# Designing a small binder for a peroxiredoxin

Let's begin with a glycine. It sits in an exposed helix of our target, a peroxiredoxin from Alphaproteobacteria, and with no side chain it leaves the backbone open to a partner. Leucines, a lysine and an alanine lie nearby.

The target sequence is: MYPSRVLGGLLVALALTITTGAAKAADPVKSMLVILTSPETETQAMALVLANQAARAGTPVNLLLCGPAGDIALRTPPDAAGKVVTPKGMTVLSLLGGLKAKGGKVDVCAIYLPNRKLGAEALADGIGIAKPPVIAAEMTAPGTRLATF

Our starting minibinder, 82 residues long, is: SEEEELKKLVDIALMESPLLKKFLEKKGRGDEYDEIMKALRELKKNFRERKNGEYDEEDKKEFDEYRDILVEFAKEELKIDY

This is the structural model for those sequences.
């Protein structure tokens, strides 16, 4: 004797549990914004290594250089930026060049040049000047991954 | 494609010319820097003048003289896969 009500109830409960497991996909990563402020060479190198790996993996990378980190963006950068800092013989400058060559966007903070009484001609080729409203919009946009150093 | 790779290598070398100069010096070829840069600037000018984004066969032949050192630069100095 098998009551059909018990079998029907179990099958309906099982079907409902199967159909309630669907979840919406998470928002995809659209870009990575790296804000680099540190004057310390190893910290700059680490941030750039991670930025280069993200760019190599196909993530759009925006690098923002603020304060003393902006010095690596200069046409005549500090000597330390040209010294080997990784086991594979990379320098801060070669890491920065590699990021640009992978399509990474590189800007200095808006106040960097005025605070040093420099013009835009002081920047190395392929480096721009960020606009604060644009950066703020990027920082708060869905799909932006933010990293600060 | 070969045309896209040629354009990329020319643009990279022009943008990173200070690193290219130091790389050539490291290889004992620093005296070639001015000649290489002149050739790359002429190639870039020819590319822009054609408007269709193509390098012709003469441009590709001229670039072949520099291809190996520029690929080496991109791989070793900039860590770009080629």
């Amino acid at each position: 004797m098998y009551p059909s009500r018990v079998l029907g109830g179990l099958l309906v409960a099982l079907a409902l549990t199967i159909t309630t497991g669907a979840a919406k996909a998470a928002d995809p990563v659209k870009s990575m914004l790296v804000i680099l402020t540190s004057p310390e060479t190893e910290t700059q190198a680490m941030a750039l290594v991670l930025a280069n790996q993200a760019a190599r993996a196909g993530t759009p990378v925006n690098l923002l250089l603020c304060g003393p980190a902006g010095d690596i963006a200069l046409r005549t950068p500090p000597d330390a930026a040209g010294k080997v800092v990784t086991p594979k013989g990379m320098t801060v400058l070669s890491l920065l060049g590699g990021l640009k060559a992978k399509g990474g966007k590189v800007d200095v903070c808006a106040i960097y040049l005025p605070n040093r009484k420099l013009g835009a001609e002081a920047l190395a080729d392929g480096i721009g000047i960020a606009k604060p409203p644009v950066i703020a919009a990027e920082m708060t946009a869905p799909g932006t991954r933010l990293a600060t150093f | 494609s070969e045309e896209e790779e040629l354009k990329k290598l020319v643009d990279i070398a022009l943008m990173e010319s200070p690193l290219l100069k130091k790389f050539l010096e490291k290889k004992g070829r620093g005296d070639e820097y001015d000649e290489i840069m002149k050739a790359l600037r002429e190639l870039k000018k020819n590319f822009r003048e054609r408007k269709n984004g193509e390098y012709d066969e003469e441009d590709k032949k001229e670039f072949d003289e520099y291809r190996d050192i520029l690929v080496e630069f991109a791989k070793e100095e900039l860590k770009i896969d080629y």

That glycine is the target's Gly97. Every structure and outcome you'll see is computed rather than measured, a model's judgment of the interface. Each variant mutates the current lead, the best binder so far.

## E16D and L19K

The binder's Glu16, in a loop, rests on the target's Gly97 and forms a salt bridge with its Lys100. Binder Leu19, in helix 2, lies against the target's Leu93 and Ser94.

The E16D and L19K change is predicted to hurt binding. The model cannot place this variant reliably. Aspartate may fall short of the lysine, or the new charge may suit Leu93 poorly.

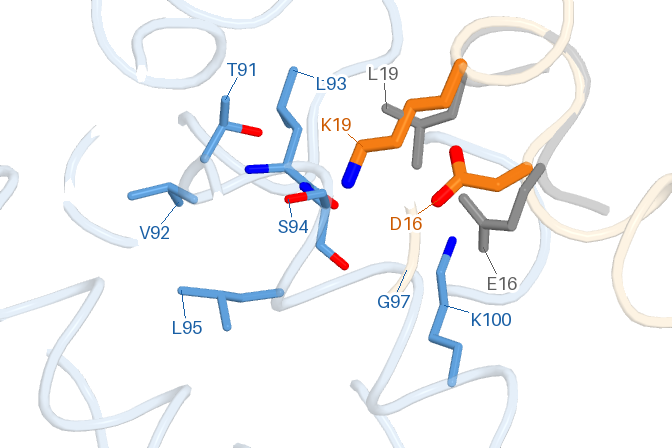
E16D and L19K on the earlier pose near target Leu93, Gly97 and Lys100, with old side chains gray, new ones orange and target residues blue. Each close-up shows one of several predicted models, with close polar atoms joined by dashes; the description keeps to bonds found in a majority of the models.

## E16Q and L78F

Now Glu16 loses its charge, and Leu78 becomes aromatic. That helix 4 leucine covers the target's Gly97 and Gly98 and hydrogen-bonds to the backbone at its Lys102.

My guess, following the prediction, is that this pair weakens binding. No dependable pose emerges. The missing charge or the bulkier ring could be responsible.

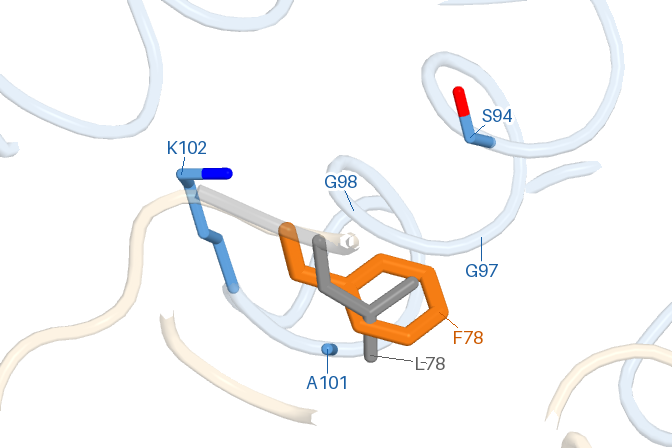
L78F on the earlier pose, near target Gly97, Gly98 and Lys102.

## E16Y and K79A

Here tyrosine replaces the bridging glutamate, while alanine replaces Lys79, a loop residue touching the target's Met90.

Against the current lead, the predicted advantage goes to the lead. The placement is uncertain, though tyrosine may be too large to sit over Gly97.

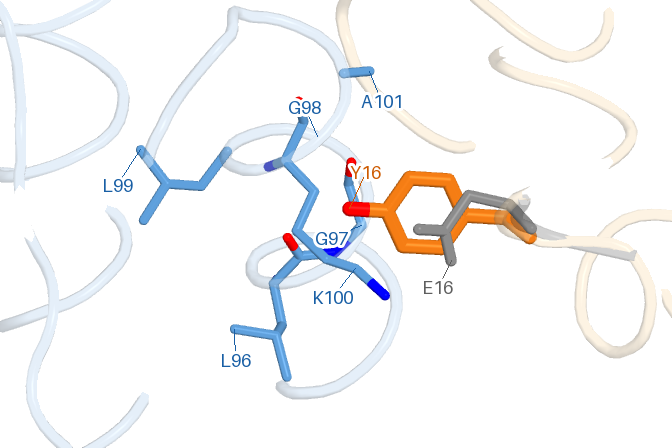
E16Y on the earlier pose, near target Gly97 and Lys100.

## E16S

What if Glu16, with its contacts to target Gly97 and Lys100, simply shrinks to serine?

E16S is expected to make the binder bind worse. The pose is again unresolved. Serine presumably gives up the salt bridge and offers little in return.

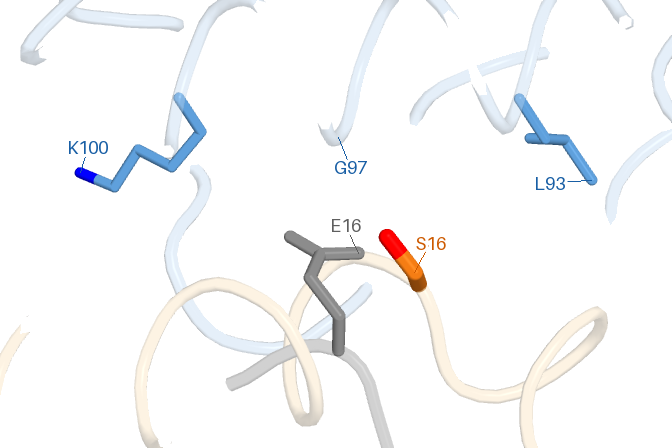
E16S near target Leu93, Gly97 and Lys100.

## M15K and E16K

Met15, in binder helix 1, touches the target's Lys100 and Asp125. Both it and the neighboring Glu16 become lysine.

This change is predicted to hurt binding. The model finds no convincing arrangement, perhaps because both new charges would approach Lys100.

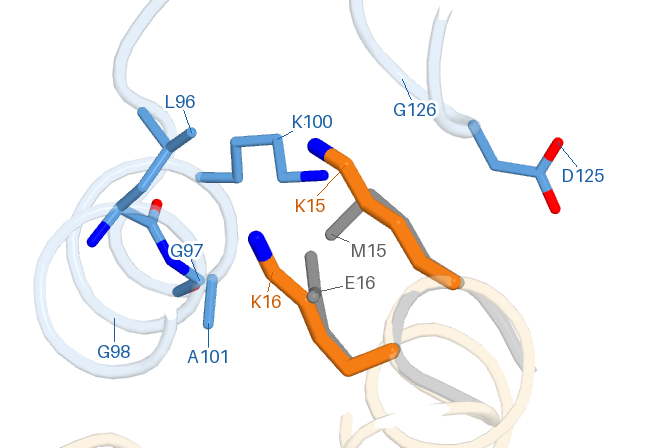
M15K and E16K on the earlier pose, near target Gly97, Lys100 and Asp125.

## I12F and E16S

Ile12, also in helix 1, rests on the target's Ala101. We enlarge it and again swap the bridging Glu16 for serine.

My reading of the prediction is weaker binding, with no trustworthy pose. Serine alone already loses, so we learn only that phenylalanine doesn't rescue it.

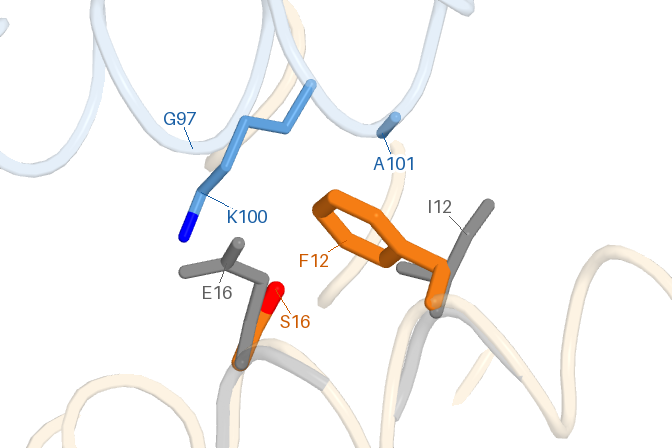
I12F and E16S on the earlier pose, near target Gly97, Lys100 and Ala101.

## E16V

Now valine takes the place of Glu16, over target Gly97 and beside Lys100.

Here the predicted advantage goes to the variant, which becomes the current lead.

Val16 only grazes the target's Leu93 and Gly97, but the binder shifts. Its Met15 gains target Val106 and Ile127, and its Leu14 reaches Asp125. Binder Leu78 loses Gly98 and the hydrogen bond, and binder Asp81 loses a salt bridge to target Arg56. I infer that a compact, nonpolar residue permits hydrophobic packing that outweighs those losses.

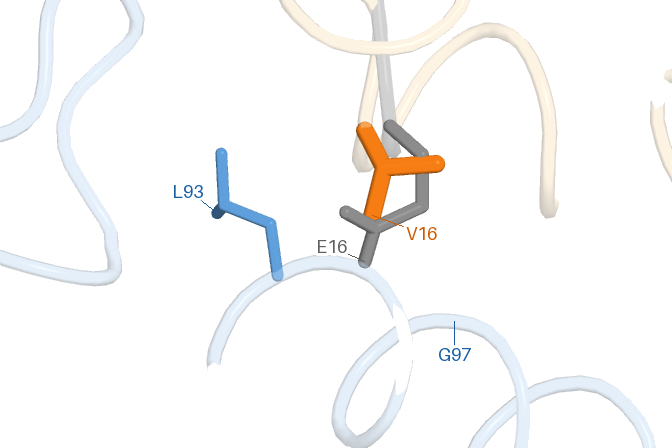
E16V near target Leu93 and Gly97, with the old binder laid onto the new pose.

## I12K and P18T

Binder Ile12 now contacts the target's Gly97, Lys100 and Ala101, while Pro18, in helix 2, meets target Pro77.

These mutations are expected to make it bind far worse. With no reliable pose, I can only suggest repulsion from Lys100 or the loss of proline's rigidity.

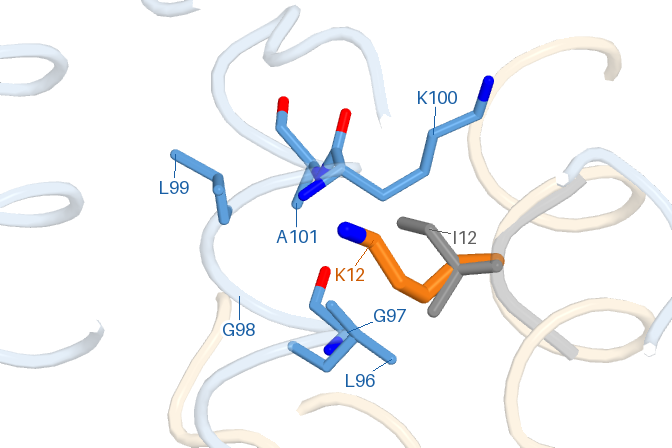
I12K on the earlier pose, near target Gly97, Lys100 and Ala101.

## I12V and I80M

We trim Ile12 over that same patch and put methionine at Ile80, a loop residue on the target's Ala101.

The change is predicted to help binding, and both mutations carry forward. Each position keeps its partners, while binder Val16 settles onto Gly97. A smaller residue at 12 may allow a closer approach, though methionine could also contribute.

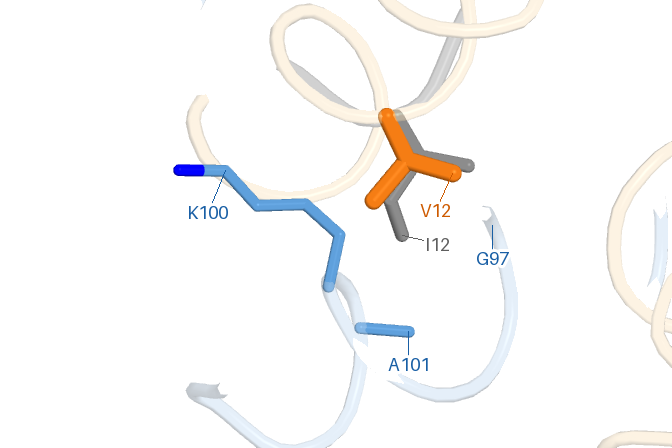
I12V near target Gly97, Lys100 and Ala101.

## V12T and L14Q

Two helix 1 residues turn polar: Val12, over target Gly97, Lys100 and Ala101, and Leu14, against target Asp125.

My guess from the model is that they weaken binding. Thr12 hydrogen-bonds to the Ala101 backbone but leaves Lys100, while Gln14 stays on Asp125. Despite added packing by binder Val16 and Met80, Pro18 leaves target Pro77, and a salt bridge from binder Arg41 to Asp125 disappears. The new hydrogen bond apparently doesn't cover the cost.

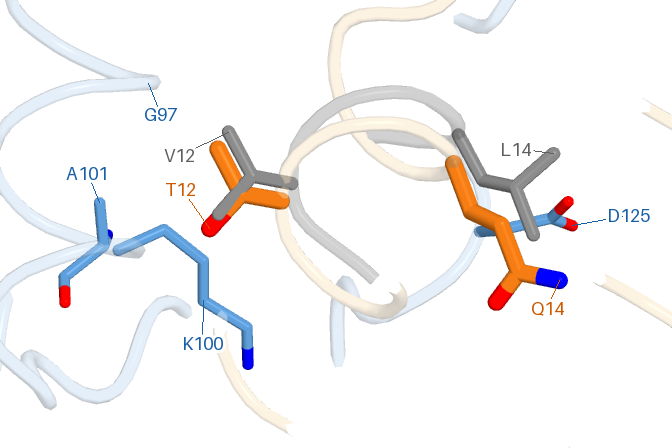
V12T and L14Q near target Gly97, Lys100, Ala101 and Asp125.

## E77H and L78T

In helix 4, Glu77 brushes the target's Met90 and Ser94, and Leu78 lies on its Ser94 and Gly97.

The current lead has a large predicted advantage over this variant. His77 remains marginal, Thr78 only skims the target helix, and the pose moves. Binder Asp11 gains Lys100, but Lys79 and Met80 lose Met90 and Ala101. I suspect threonine is too small and polar to anchor this end.

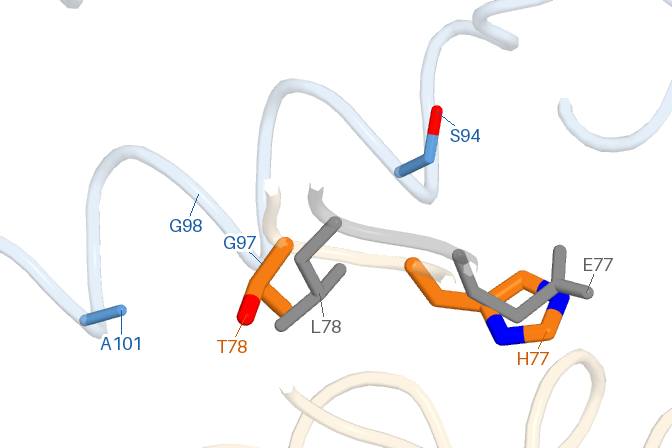
E77H and L78T near target Ser94, Gly97, Gly98 and Ala101.

## K8N and V12P

Back in helix 1, Lys8 touches the target's Ala101, and Val12 spans its Gly97, Lys100 and Ala101.

The pair is expected to make the binder bind better, giving us a new lead. Asn8 makes only glancing contact, while Pro12 keeps valine's partners. Binder Asp11, Val16 and Met80 gain target Lys100, Leu93 and Lys102 respectively, although Pro18 leaves Leu93. Proline usually disrupts helices, but its compact ring may suit this shallow surface. Neither mutation is tested alone.

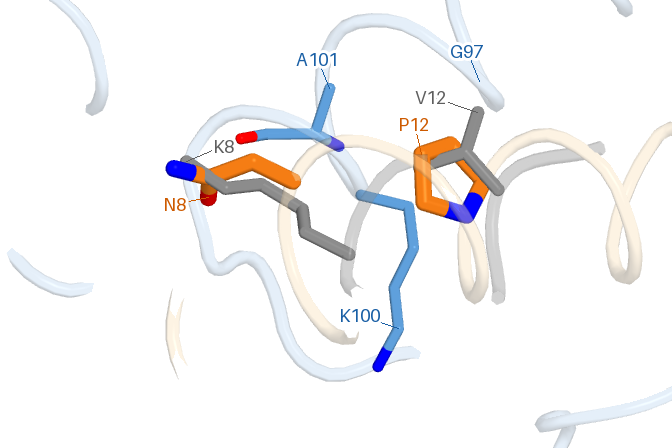
K8N and V12P near target Gly97, Lys100 and Ala101.

## L14F and V16T

Binder Leu14 lies against target Asp125, and Val16 now contacts target Leu93, Leu96 and Gly97.

The L14F and V16T change is predicted to hurt binding badly. No clear pose survives. Threonine's hydroxyl may be unwelcome beside the leucines, or phenylalanine may crowd Asp125.

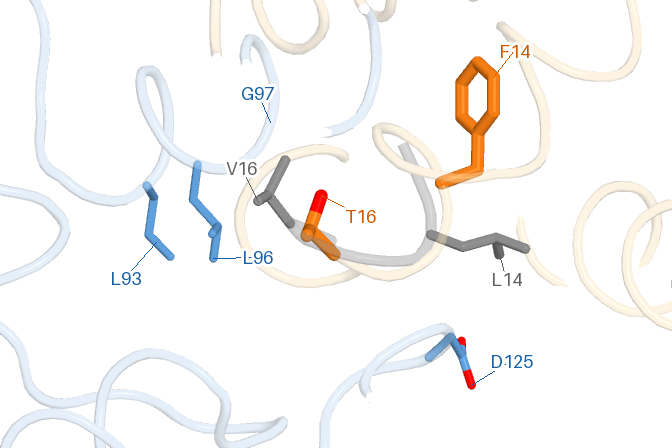
L14F and V16T on the earlier pose, near target Leu93, Leu96, Gly97 and Asp125.

## V16I and R41I

We lengthen Val16 on that leucine patch and replace Arg41, in helix 3, which pairs with target Asp125 but sits near the like-charged target Arg75.

My guess, on the computed evidence, is much weaker binding. Ile16 keeps Leu93 and Gly97 but loses Leu96, and Ile41 finds no lasting partner. Binder Lys44 takes over the salt bridge, while Pro18 leaves Pro77. Both sites may be particular about shape.

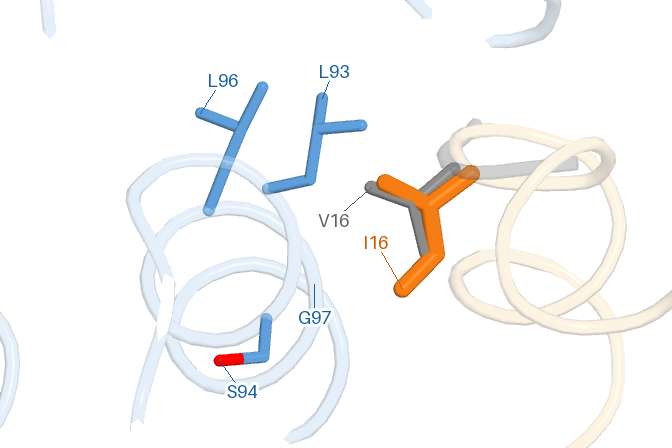
V16I near target Leu93, Leu96 and Gly97.

## L14N

This time only Leu14 changes, where it meets the target's Asp125.

The predicted advantage stays with the current lead. Asn14 still touches Asp125, but binder Arg41 loses its salt bridge and Pro18 loses target Pro77, as in the earlier L14Q variant. Leucine seems to hold its neighbors in position.

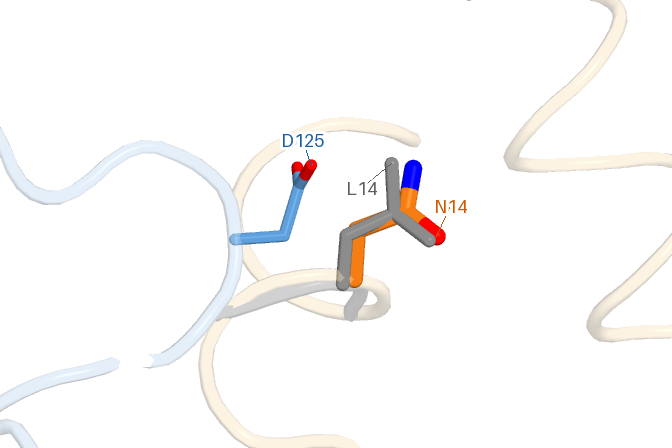
L14N beside target Asp125.

## N8V and L19T

Binder Asn8 just reaches the target's Ala101, and Leu19 rests on its Ser94.

These mutations are expected to leave binding about the same, so the lead stands. Val8 brushes Ala101, and Thr19 lightly meets Leu93 and Ser94. Both positions look peripheral.

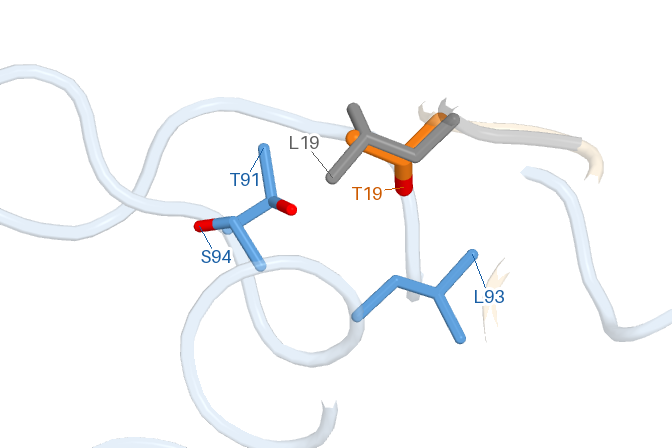
L19T near target Thr91, Leu93 and Ser94.

## L14Q and E77F

Glutamine again replaces Leu14 at target Asp125, and phenylalanine replaces Glu77, which skims target Met90 and Ser94.

The change is predicted to hurt binding severely. Phe77 packs against Met90 and Gly98, but the binder shifts: Gln14 has no steady partner, Val16 loses Leu96, and Arg41 leaves both Asp125 and Arg75. A local gain may come at the expense of the wider fit.

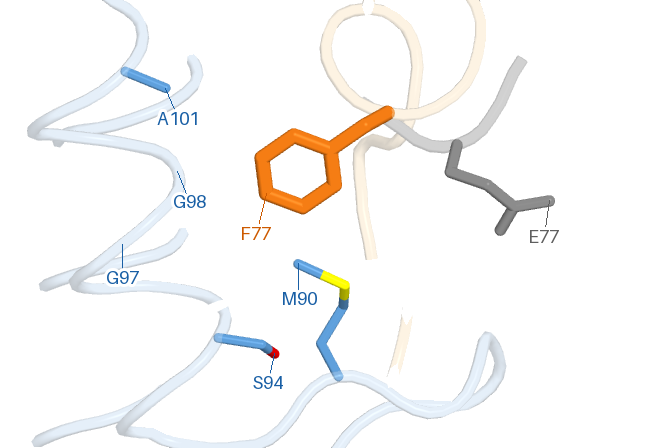
E77F near target Met90, Ser94 and Gly98, with the old binder laid onto the new pose.

## What this target wants

The best design carries K8N, I12P, E16V and I80M. Its modelled interface is confident, and its predicted binding is far better than the start's.

Its sequence is: SEEEELKNLVDPALMVSPLLKKFLEKKGRGDEYDEIMKALRELKKNFRERKNGEYDEEDKKEFDEYRDILVEFAKEELKMDY

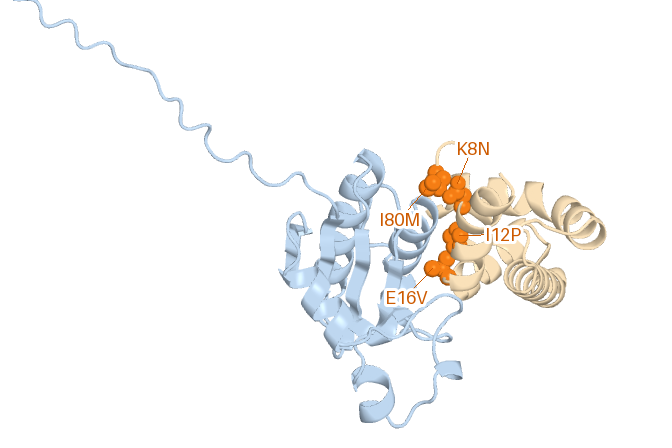
The final complex, with the target pale blue, the binder pale orange and side chains that differ from the start as orange spheres.

The predictions favor compact, nonpolar side chains around the target's Gly97: valine at binder position 16, against Leu93 and Leu96, and proline or valine at 12, against Lys100 and Ala101. Binder Met15 reaches toward target Val106 and Ile127, while Leu78 and Met80 cover the target helix from Ser94 to Lys102. At target Asp125, they favor keeping binder Leu14 and the Arg41 salt bridge. Binder positions 8 and 19 appear more forgiving.

They disfavor polar or bulky replacements at 12, 14, 16 and 78, and added positive charge near target Lys100, though most of that evidence comes from paired mutations. Above all, they favor a close overall fit over any single new contact.